The starting design is a 65-residue minibinder that lays three strands and a loop against a largely helical face of its target, chorismate mutase.

Target sequence: MAVRAVRGAVQLERDDAGHMRDQVGELLTVVLERNGLTADDLISIWFTATPDLHSDFPAAAARDLGIVDVPLICAQELDIAGAMPRVVRLLAHVETDLPKSAVAHVYLGAAAALRKDIAQ

Starting binder sequence: GRPATAKLRVTERPDYVPLYLFLTYEDKNGRKRTKIIYKKVPKSELEKYKEEMKQIAEEFIAQFQ

Modelled complex:
């Protein structure tokens, strides 16, 4: 059993609280599924949101999934000229038997362009 | 057998319906686990997909009976 980090990202269609919660919730579900994890394997989750997102905390999606005993933090993503708009990223630390090279990082939809060489 | 439960959550949005199926079970080591299945569906197909989720839940629970 080891600690691994898993990255994820999703681009939102709009700055809307319900939409954000649904898309980030899907992202979390896919992160767990692709790595053979349940929510009980989560140690911590760090979220970032690009500066154009104001409608809610991405961490609200974790509560929708019943993830209540996991430390969560939300931060604003770096405001870089030309960066993809309306992106929520996450970095999750998990307890797993997976070797580092087997961890599946998740980039949904248009966010696949952020990691095109390693997109799943 | 080991106890298992299922809970379906349905949330209506203006243009779609998110469906979350929570499948709770006990693993071989006695630890409680929750598997999550997500599907975003058109409103017009909600009853069809609710039935599919119920079938998935029944099959899951049967594994622990």
């Amino acid at each position: 059993m080891a600690v691994r980090a898993v990255r994820g990202a999703v681009q939102l269609e709009r700055d809307d609280a319900g939409h954000m919660r649904d898309q980030v919730g899907e992202l979390l579900t896919v992160v767990l599924e692709r790595n053979g994890l349940t929510a009980d394997d989560l140690i911590s989750i760090w979220f970032t949101a690009t500066p154009d997102l104001h409608s809610d905390f991405p961490a609200a999606a974790a509560r929708d999934l019943g993830i209540v005993d996991v430390p969560l933090i939300c931060a604003q993503e770096l405001d870089i000229a030309g960066a993809m708009p309306r992106v929520v990223r996450l970095l999750a630390h998990v307890e797993t038997d997976l070797p580092k090279s087997a961890v599946a990082h998740v980039y949904l939809g248009a966010a696949a362009a952020l990691r095109k060489d390693i997109a799943q | 057998g080991r106890p298992a439960t299922a809970k379906l959550r349905v949330t209506e949005r203006p243009d779609y319906v998110p469906l979350y199926l929570f499948l709770t079970y006990e693993d071989k080591n006695g630890r409680k686990r929750t598997k999550i299945i997500y599907k975003k569906v058109p409103k017009s197909e909600l009853e069809k997909y609710k039935e599919e989720m119920k079938q998935i839940a029944e099959e899951f629970i049967a594994q622990f009976q």

On the binder's first strand, Arg9 rests against target Asp64 and hydrogen-bonds to its backbone. In the following loop, Arg13 forms a salt bridge with target Asp22 and Tyr16 hydrogen-bonds to the same residue, which binder Pro18 also touches. Binder Tyr20, Phe22 and Ile36 gather around target Leu65. On the third strand, binder Tyr38 lies against target Glu26 and Thr29, while binder Arg33 reaches target Thr38 and Asp41.

Every structure here is predicted, and every effect comes from comparing computed interfaces, not from measurement. Each candidate is made from the best design so far, called the working design, and judged against it.

## Candidate 1: position 38

What happens with phenylalanine in place of Tyr38, on the binder's third strand? The candidate is a better predicted binder and becomes the working design. The ring lies against target Glu26 and Thr29 both before and after. The tyrosine hydroxyl has no modelled hydrogen bond to the target, so removing it may spare the cost of partly burying an unpaired polar group.

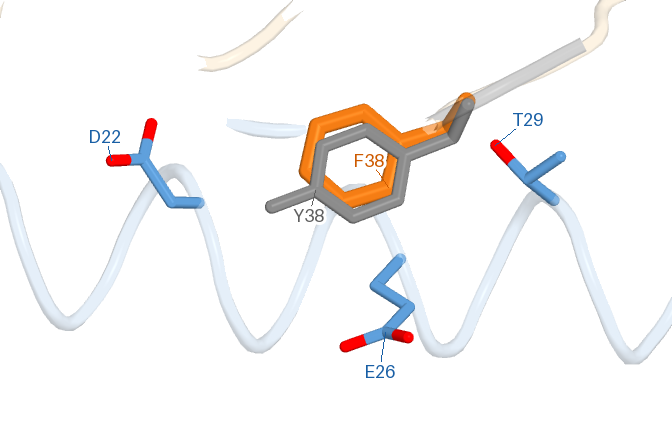
Phenylalanine in place of Tyr38, with the old side chain gray, the new one orange, and target Asp22, Glu26 and Thr29 blue. Dashes in these pictures mark polar contacts in a single prediction; only those that persist from model to model count as bonds in the text.

## Candidate 2: position 35

What does leucine in place of Lys35 do on the same strand? It is expected to reduce affinity, so lysine stays. Either side chain only grazes target Thr38, and the contacts do not explain the loss.

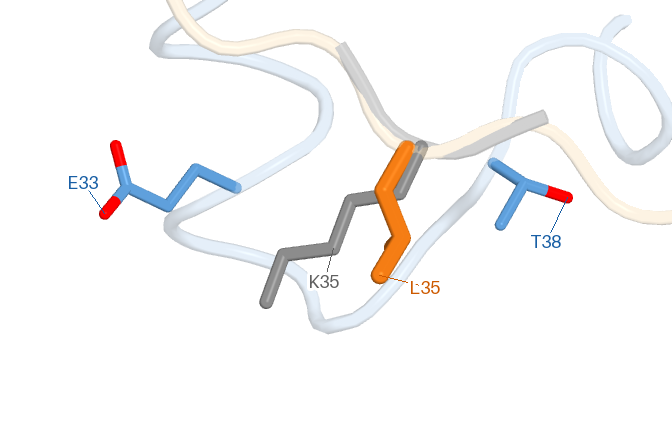
Leucine in place of Lys35, with target Glu33 and Thr38.

## Candidate 3: position 11

How does isoleucine in place of Thr11 fare on the first strand? It is expected to enhance affinity and is carried forward. Threonine has no consistent target contact, whereas isoleucine brushes target Asp64. That aspartate also gains a salt bridge with binder Arg9 and contact with binder Tyr20. Isoleucine suits strands and offers more nonpolar surface, which may help this whole patch settle.

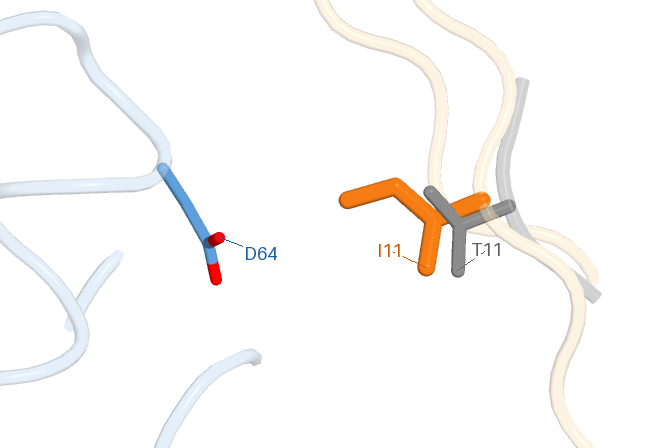
Isoleucine in place of Thr11, with target Asp64.

## Candidate 4: positions 20 and 38

What follows from serine in place of Tyr20, together with tyrosine in place of Phe38? The result is a far poorer predicted binder and is set aside. In the working design, Tyr20 covers target Asp64 and Leu65 from the second strand, and Phe38 meets target Asp22, Glu26 and Thr29. The candidate cannot be placed reliably on the target. Losing the large ring at 20 plausibly hurts, but the less favored tyrosine returns at 38 too.

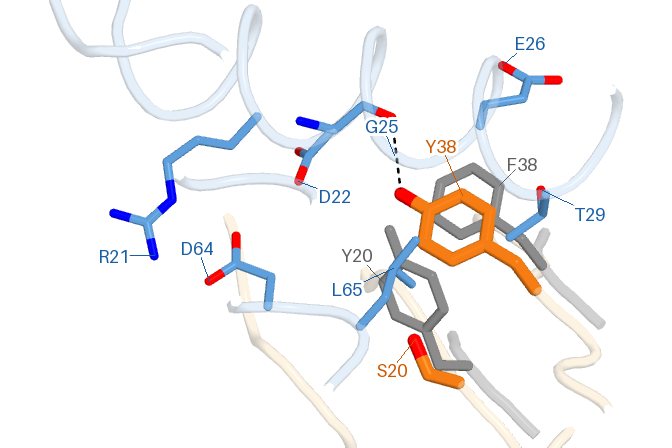
Serine in place of Tyr20 and tyrosine in place of Phe38, with target Asp22, Glu26, Thr29, Asp64 and Leu65.

## Candidate 5: positions 16 and 20

What about histidine in place of Tyr16 and asparagine in place of Tyr20? The pair is expected to reduce affinity sharply, and neither edit is kept. Histidine preserves the hydrogen bond to target Asp22 but not tyrosine's packing, and asparagine scarcely reaches target Asp64 and Leu65. Binder Ile36 gains contact with target Thr29, apparently too little to offset the smaller side chains. Either edit could account for most of the loss.

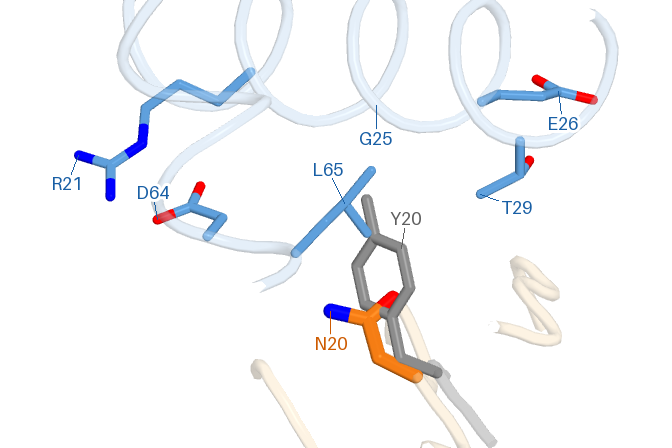
Asparagine in place of Tyr20, with target Thr29, Asp64 and Leu65.

## Candidate 6: position 16

How does the binder's loop respond to arginine in place of Tyr16? This is a much poorer predicted binder, and tyrosine stays. Tyr16 both presses against target Asp22 and hydrogen-bonds to it. Arginine could in principle pair with that acid, yet no dependable bound arrangement emerges, suggesting that opposite charge cannot replace the ring's fit.

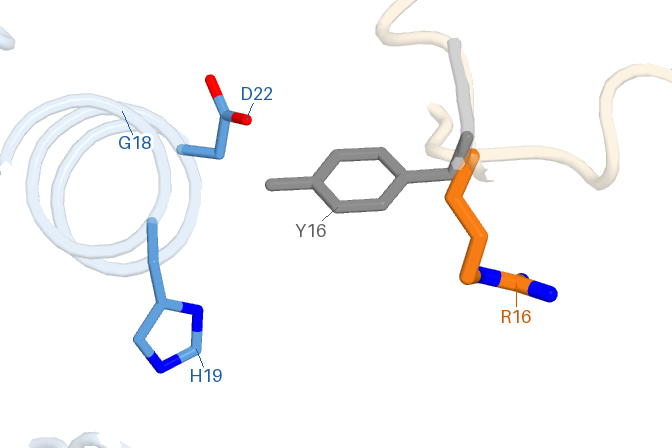
Arginine in place of Tyr16, laid onto the earlier design's pose, with target Gly18, His19 and Asp22.

## Candidate 7: position 9

What comes of tyrosine in place of Arg9, on the first strand? It is expected to reduce affinity greatly and is dropped. Arginine's salt bridge and backbone hydrogen bond with target Asp64 give way to ring contacts with target Leu65 and Gly66. The binder shifts: its Arg13 and Pro18 lose their packing against target Asp22, and Arg13 pairs with target Asp64. A positive charge at 9 may therefore help hold the strands in register on the target.

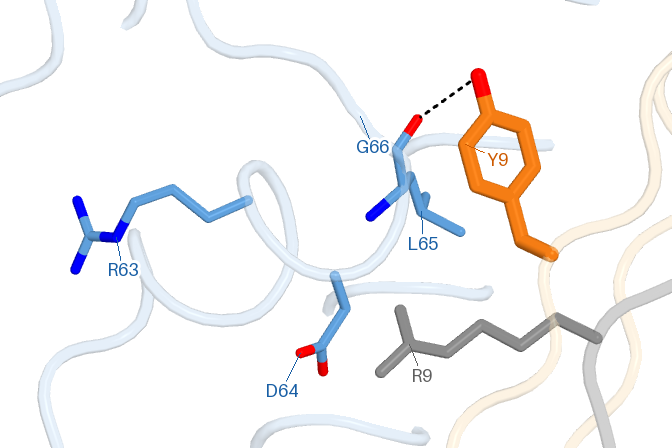
Tyrosine in place of Arg9, with target Arg63, Asp64, Leu65 and Gly66.

## Candidate 8: position 16

What is the effect of alanine in place of Tyr16? It makes a poorer predicted binder and is not kept. Alanine makes no lasting target contact, so the hydrogen bond and packing at target Asp22 disappear. Binder Arg13 also stops packing against that residue, which hints that the tyrosine supports its loop neighbor.

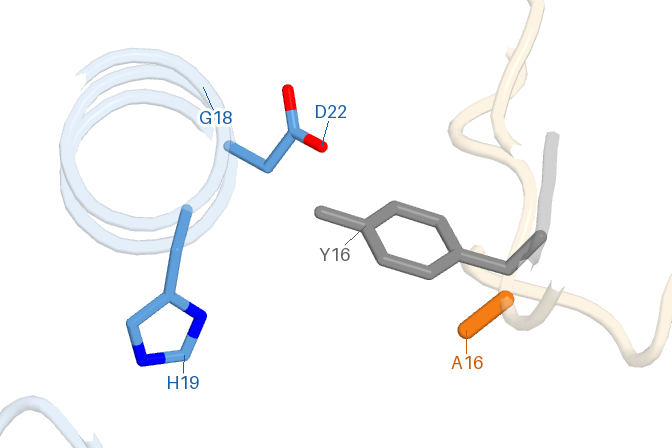
Alanine in place of Tyr16, with target Gly18, His19 and Asp22.

## Candidate 9: position 13

Where does asparagine in place of Arg13 lead? It gives a far poorer predicted binder, so arginine remains. From the loop, Arg13 lies along target Gly18 and Asp22 and forms a salt bridge with the latter, although it sits near the like charge of target Arg21. With the short, neutral asparagine, the binder's placement becomes uncertain. Arginine's reach and pairing probably outweigh any repulsion.

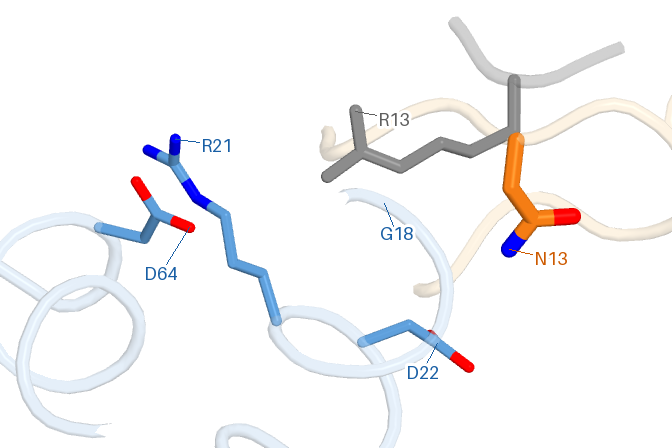
Asparagine in place of Arg13, with target Gly18, Arg21, Asp22 and Asp64.

## Candidate 10: positions 20 and 35

What happens with arginine in place of both Tyr20 and Lys35? The edits are expected to reduce affinity by a wide margin and are discarded. Three salt bridges appear: binder Arg20 with target Asp22, binder Arg35 with target Glu33, and binder Lys40 with target Glu26. However, the tyrosine's packing against target Asp64 and Leu65 is gone, as is binder Arg9's bridge to Asp64. Charge pairs compete with water and may not repay those losses, though the two edits are not separated here.

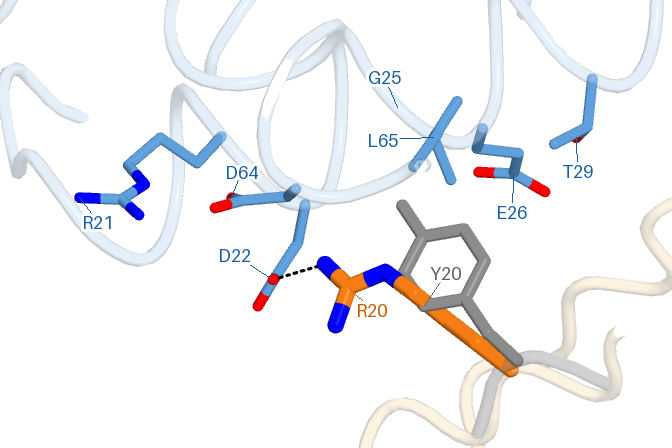
Arginine in place of Tyr20, with target Asp22, Glu26, Asp64 and Leu65.

## Candidate 11: positions 13 and 38

How do lysine in place of Arg13 and arginine in place of Phe38 fare together? The candidate is a much poorer predicted binder and is left behind. It has no trustworthy pose from which to read new contacts. Lysine keeps the charge but lacks arginine's broad, flat tip for target Asp22, while arginine at 38 removes the ring lying on target Glu26 and Thr29. Either change, or both, could be responsible.

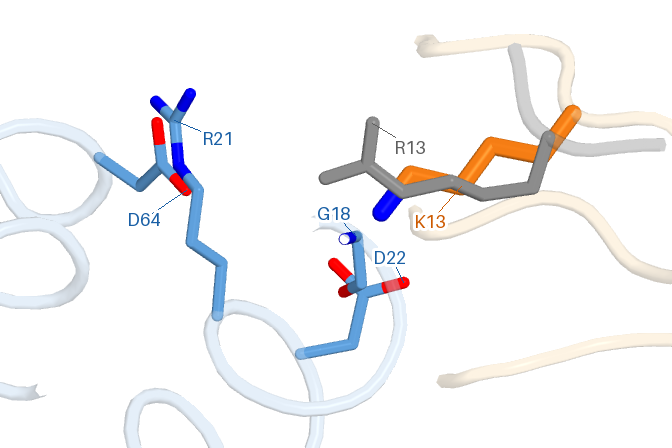
Lysine in place of Arg13, laid onto the earlier design's pose, with target Gly18, Arg21, Asp22 and Asp64.

## Candidate 12: position 18

What does tyrosine in place of Pro18 do on the second strand? It is expected to reduce affinity, and the working design is unchanged. Both residues touch target Asp22. New hydrogen bonds reach the backbone at target Glu26 and Ala39, but binder Arg9 loses its bridge to target Asp64 and binder Arg13 leaves target Gly18. The bulky ring may be nudging these neighbors out of place.

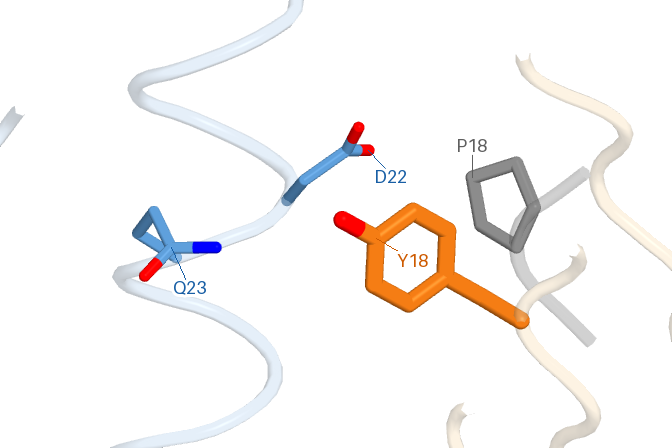
Tyrosine in place of Pro18, with target Asp22 and Gln23.

## Candidate 13: positions 9 and 37

What about lysine in place of both Arg9 and Ile37? This is a better predicted binder, and both edits join the working design. Lys9 keeps the salt bridge to target Asp64, giving up the backbone hydrogen bond but also the close approach to positively charged target Arg21. On the third strand, Ile37 only skims target Thr29, whereas Lys37 pairs with target Glu33. Binder Thr34 and target Ala39 also form a hydrogen bond between their backbones. Better charge matching is a plausible reason, but neither edit can be credited alone.

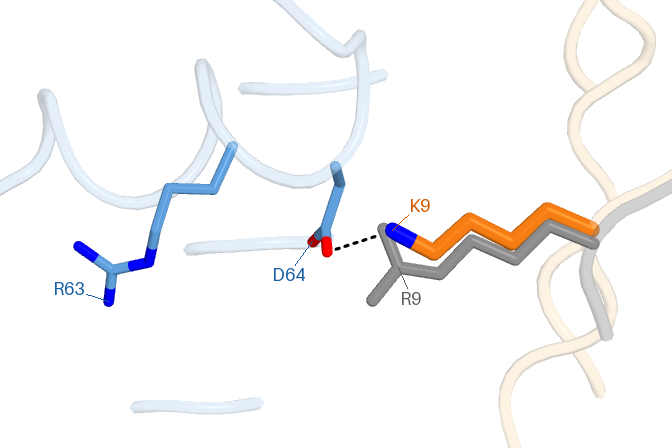
Lysine in place of Arg9, with target Arg63 and Asp64.

## Candidate 14: position 35

How does leucine in place of Lys35 behave in this working design? Predicted affinity is essentially unchanged, and the edit is not adopted. Leucine now sits against target Thr38, which lysine only grazes, but the added contact brings no clear benefit. The same edit is unfavorable in candidate 2, so its effect seems to depend on its surroundings.

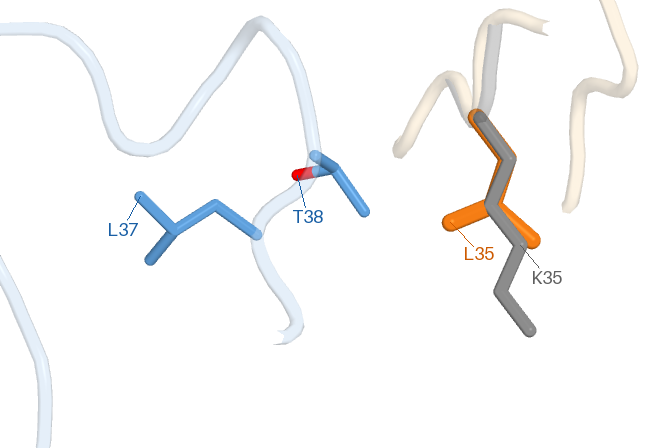
Leucine in place of Lys35, with target Leu37 and Thr38.

## Candidate 15: positions 11 and 38

What follows from threonine in place of Ile11 and tyrosine in place of Phe38? Restoring these starting residues is expected to reduce affinity steeply, so the working design stands. Target Asp64 loses its packing with binder positions 11 and 20, although binder Lys9 gains a hydrogen bond to its backbone. The ring at 38 still meets target Glu26 and Thr29. The result agrees with candidates 1 and 3 without showing how the loss divides.

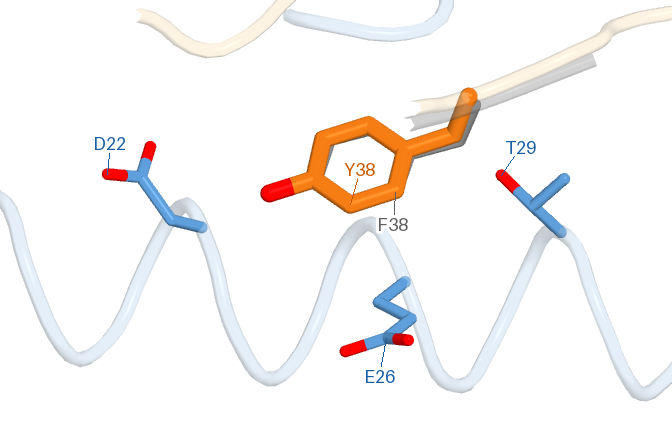
Tyrosine in place of Phe38, with target Asp22, Glu26 and Thr29.

## Candidate 16: positions 18 and 35

What comes of valine in place of Pro18, with leucine in place of Lys35? The combination is expected to enhance affinity, and both edits are kept. Valine maintains the contact with target Asp22, leucine rests against target Thr38, and binder Phe38 gains contact with target Gly25. Since leucine alone is neutral in candidate 14, valine appears to make the difference, possibly with leucine's help. It is compact and generally suits a strand better than proline does.

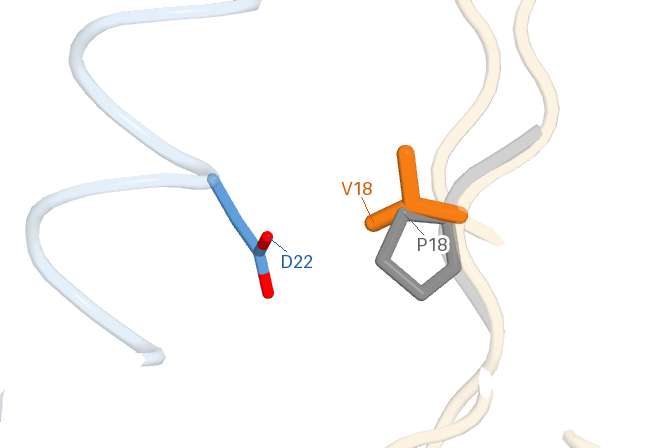
Valine in place of Pro18, with target Asp22.

## The final design

Candidate 16 is the best overall, and a far better predicted binder than the starting design. It carries Lys9, Ile11, Val18, Leu35, Lys37 and Phe38.

Final binder sequence: GRPATAKLKVIERPDYVVLYLFLTYEDKNGRKRTLIKFKKVPKSELEKYKEEMKQIAEEFIAQFQ

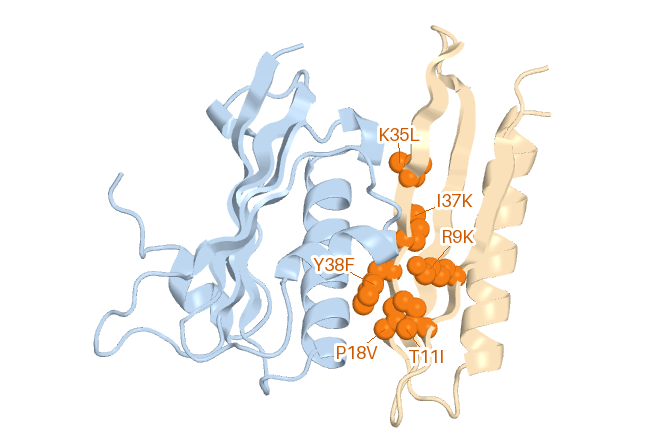
The whole final complex, with the target pale blue, the binder pale orange, and side chains that differ from the start as orange spheres.

## What this target wants

Around target Asp22, the predictions favor binder Arg13 for a salt bridge, Tyr16 for packing plus a hydrogen bond, and a compact residue such as valine at 18. Around target Asp64 and Leu65, they favor a positive charge at binder position 9, isoleucine at 11 and the ring of Tyr20. Binder Phe22 and Ile36 complete that patch, though neither is varied.

Along the third strand, phenylalanine at 38 is favored against target Gly25, Glu26 and Thr29, while the unedited binder Arg33 and Thr34 hold target Asp41 and Ala39, respectively. The case for binder Leu35 and Lys37 is weaker: both arrive in paired edits, and the bridge from Lys37 to target Glu33 is not among the final contacts.

The predictions disfavor replacing the rings at binder positions 16 and 20 with small or charged side chains, removing the charge at 9 or 13, and placing tyrosine at 18 or 38. They favor designs that preserve the packing at both target aspartates over those that trade it for extra salt bridges.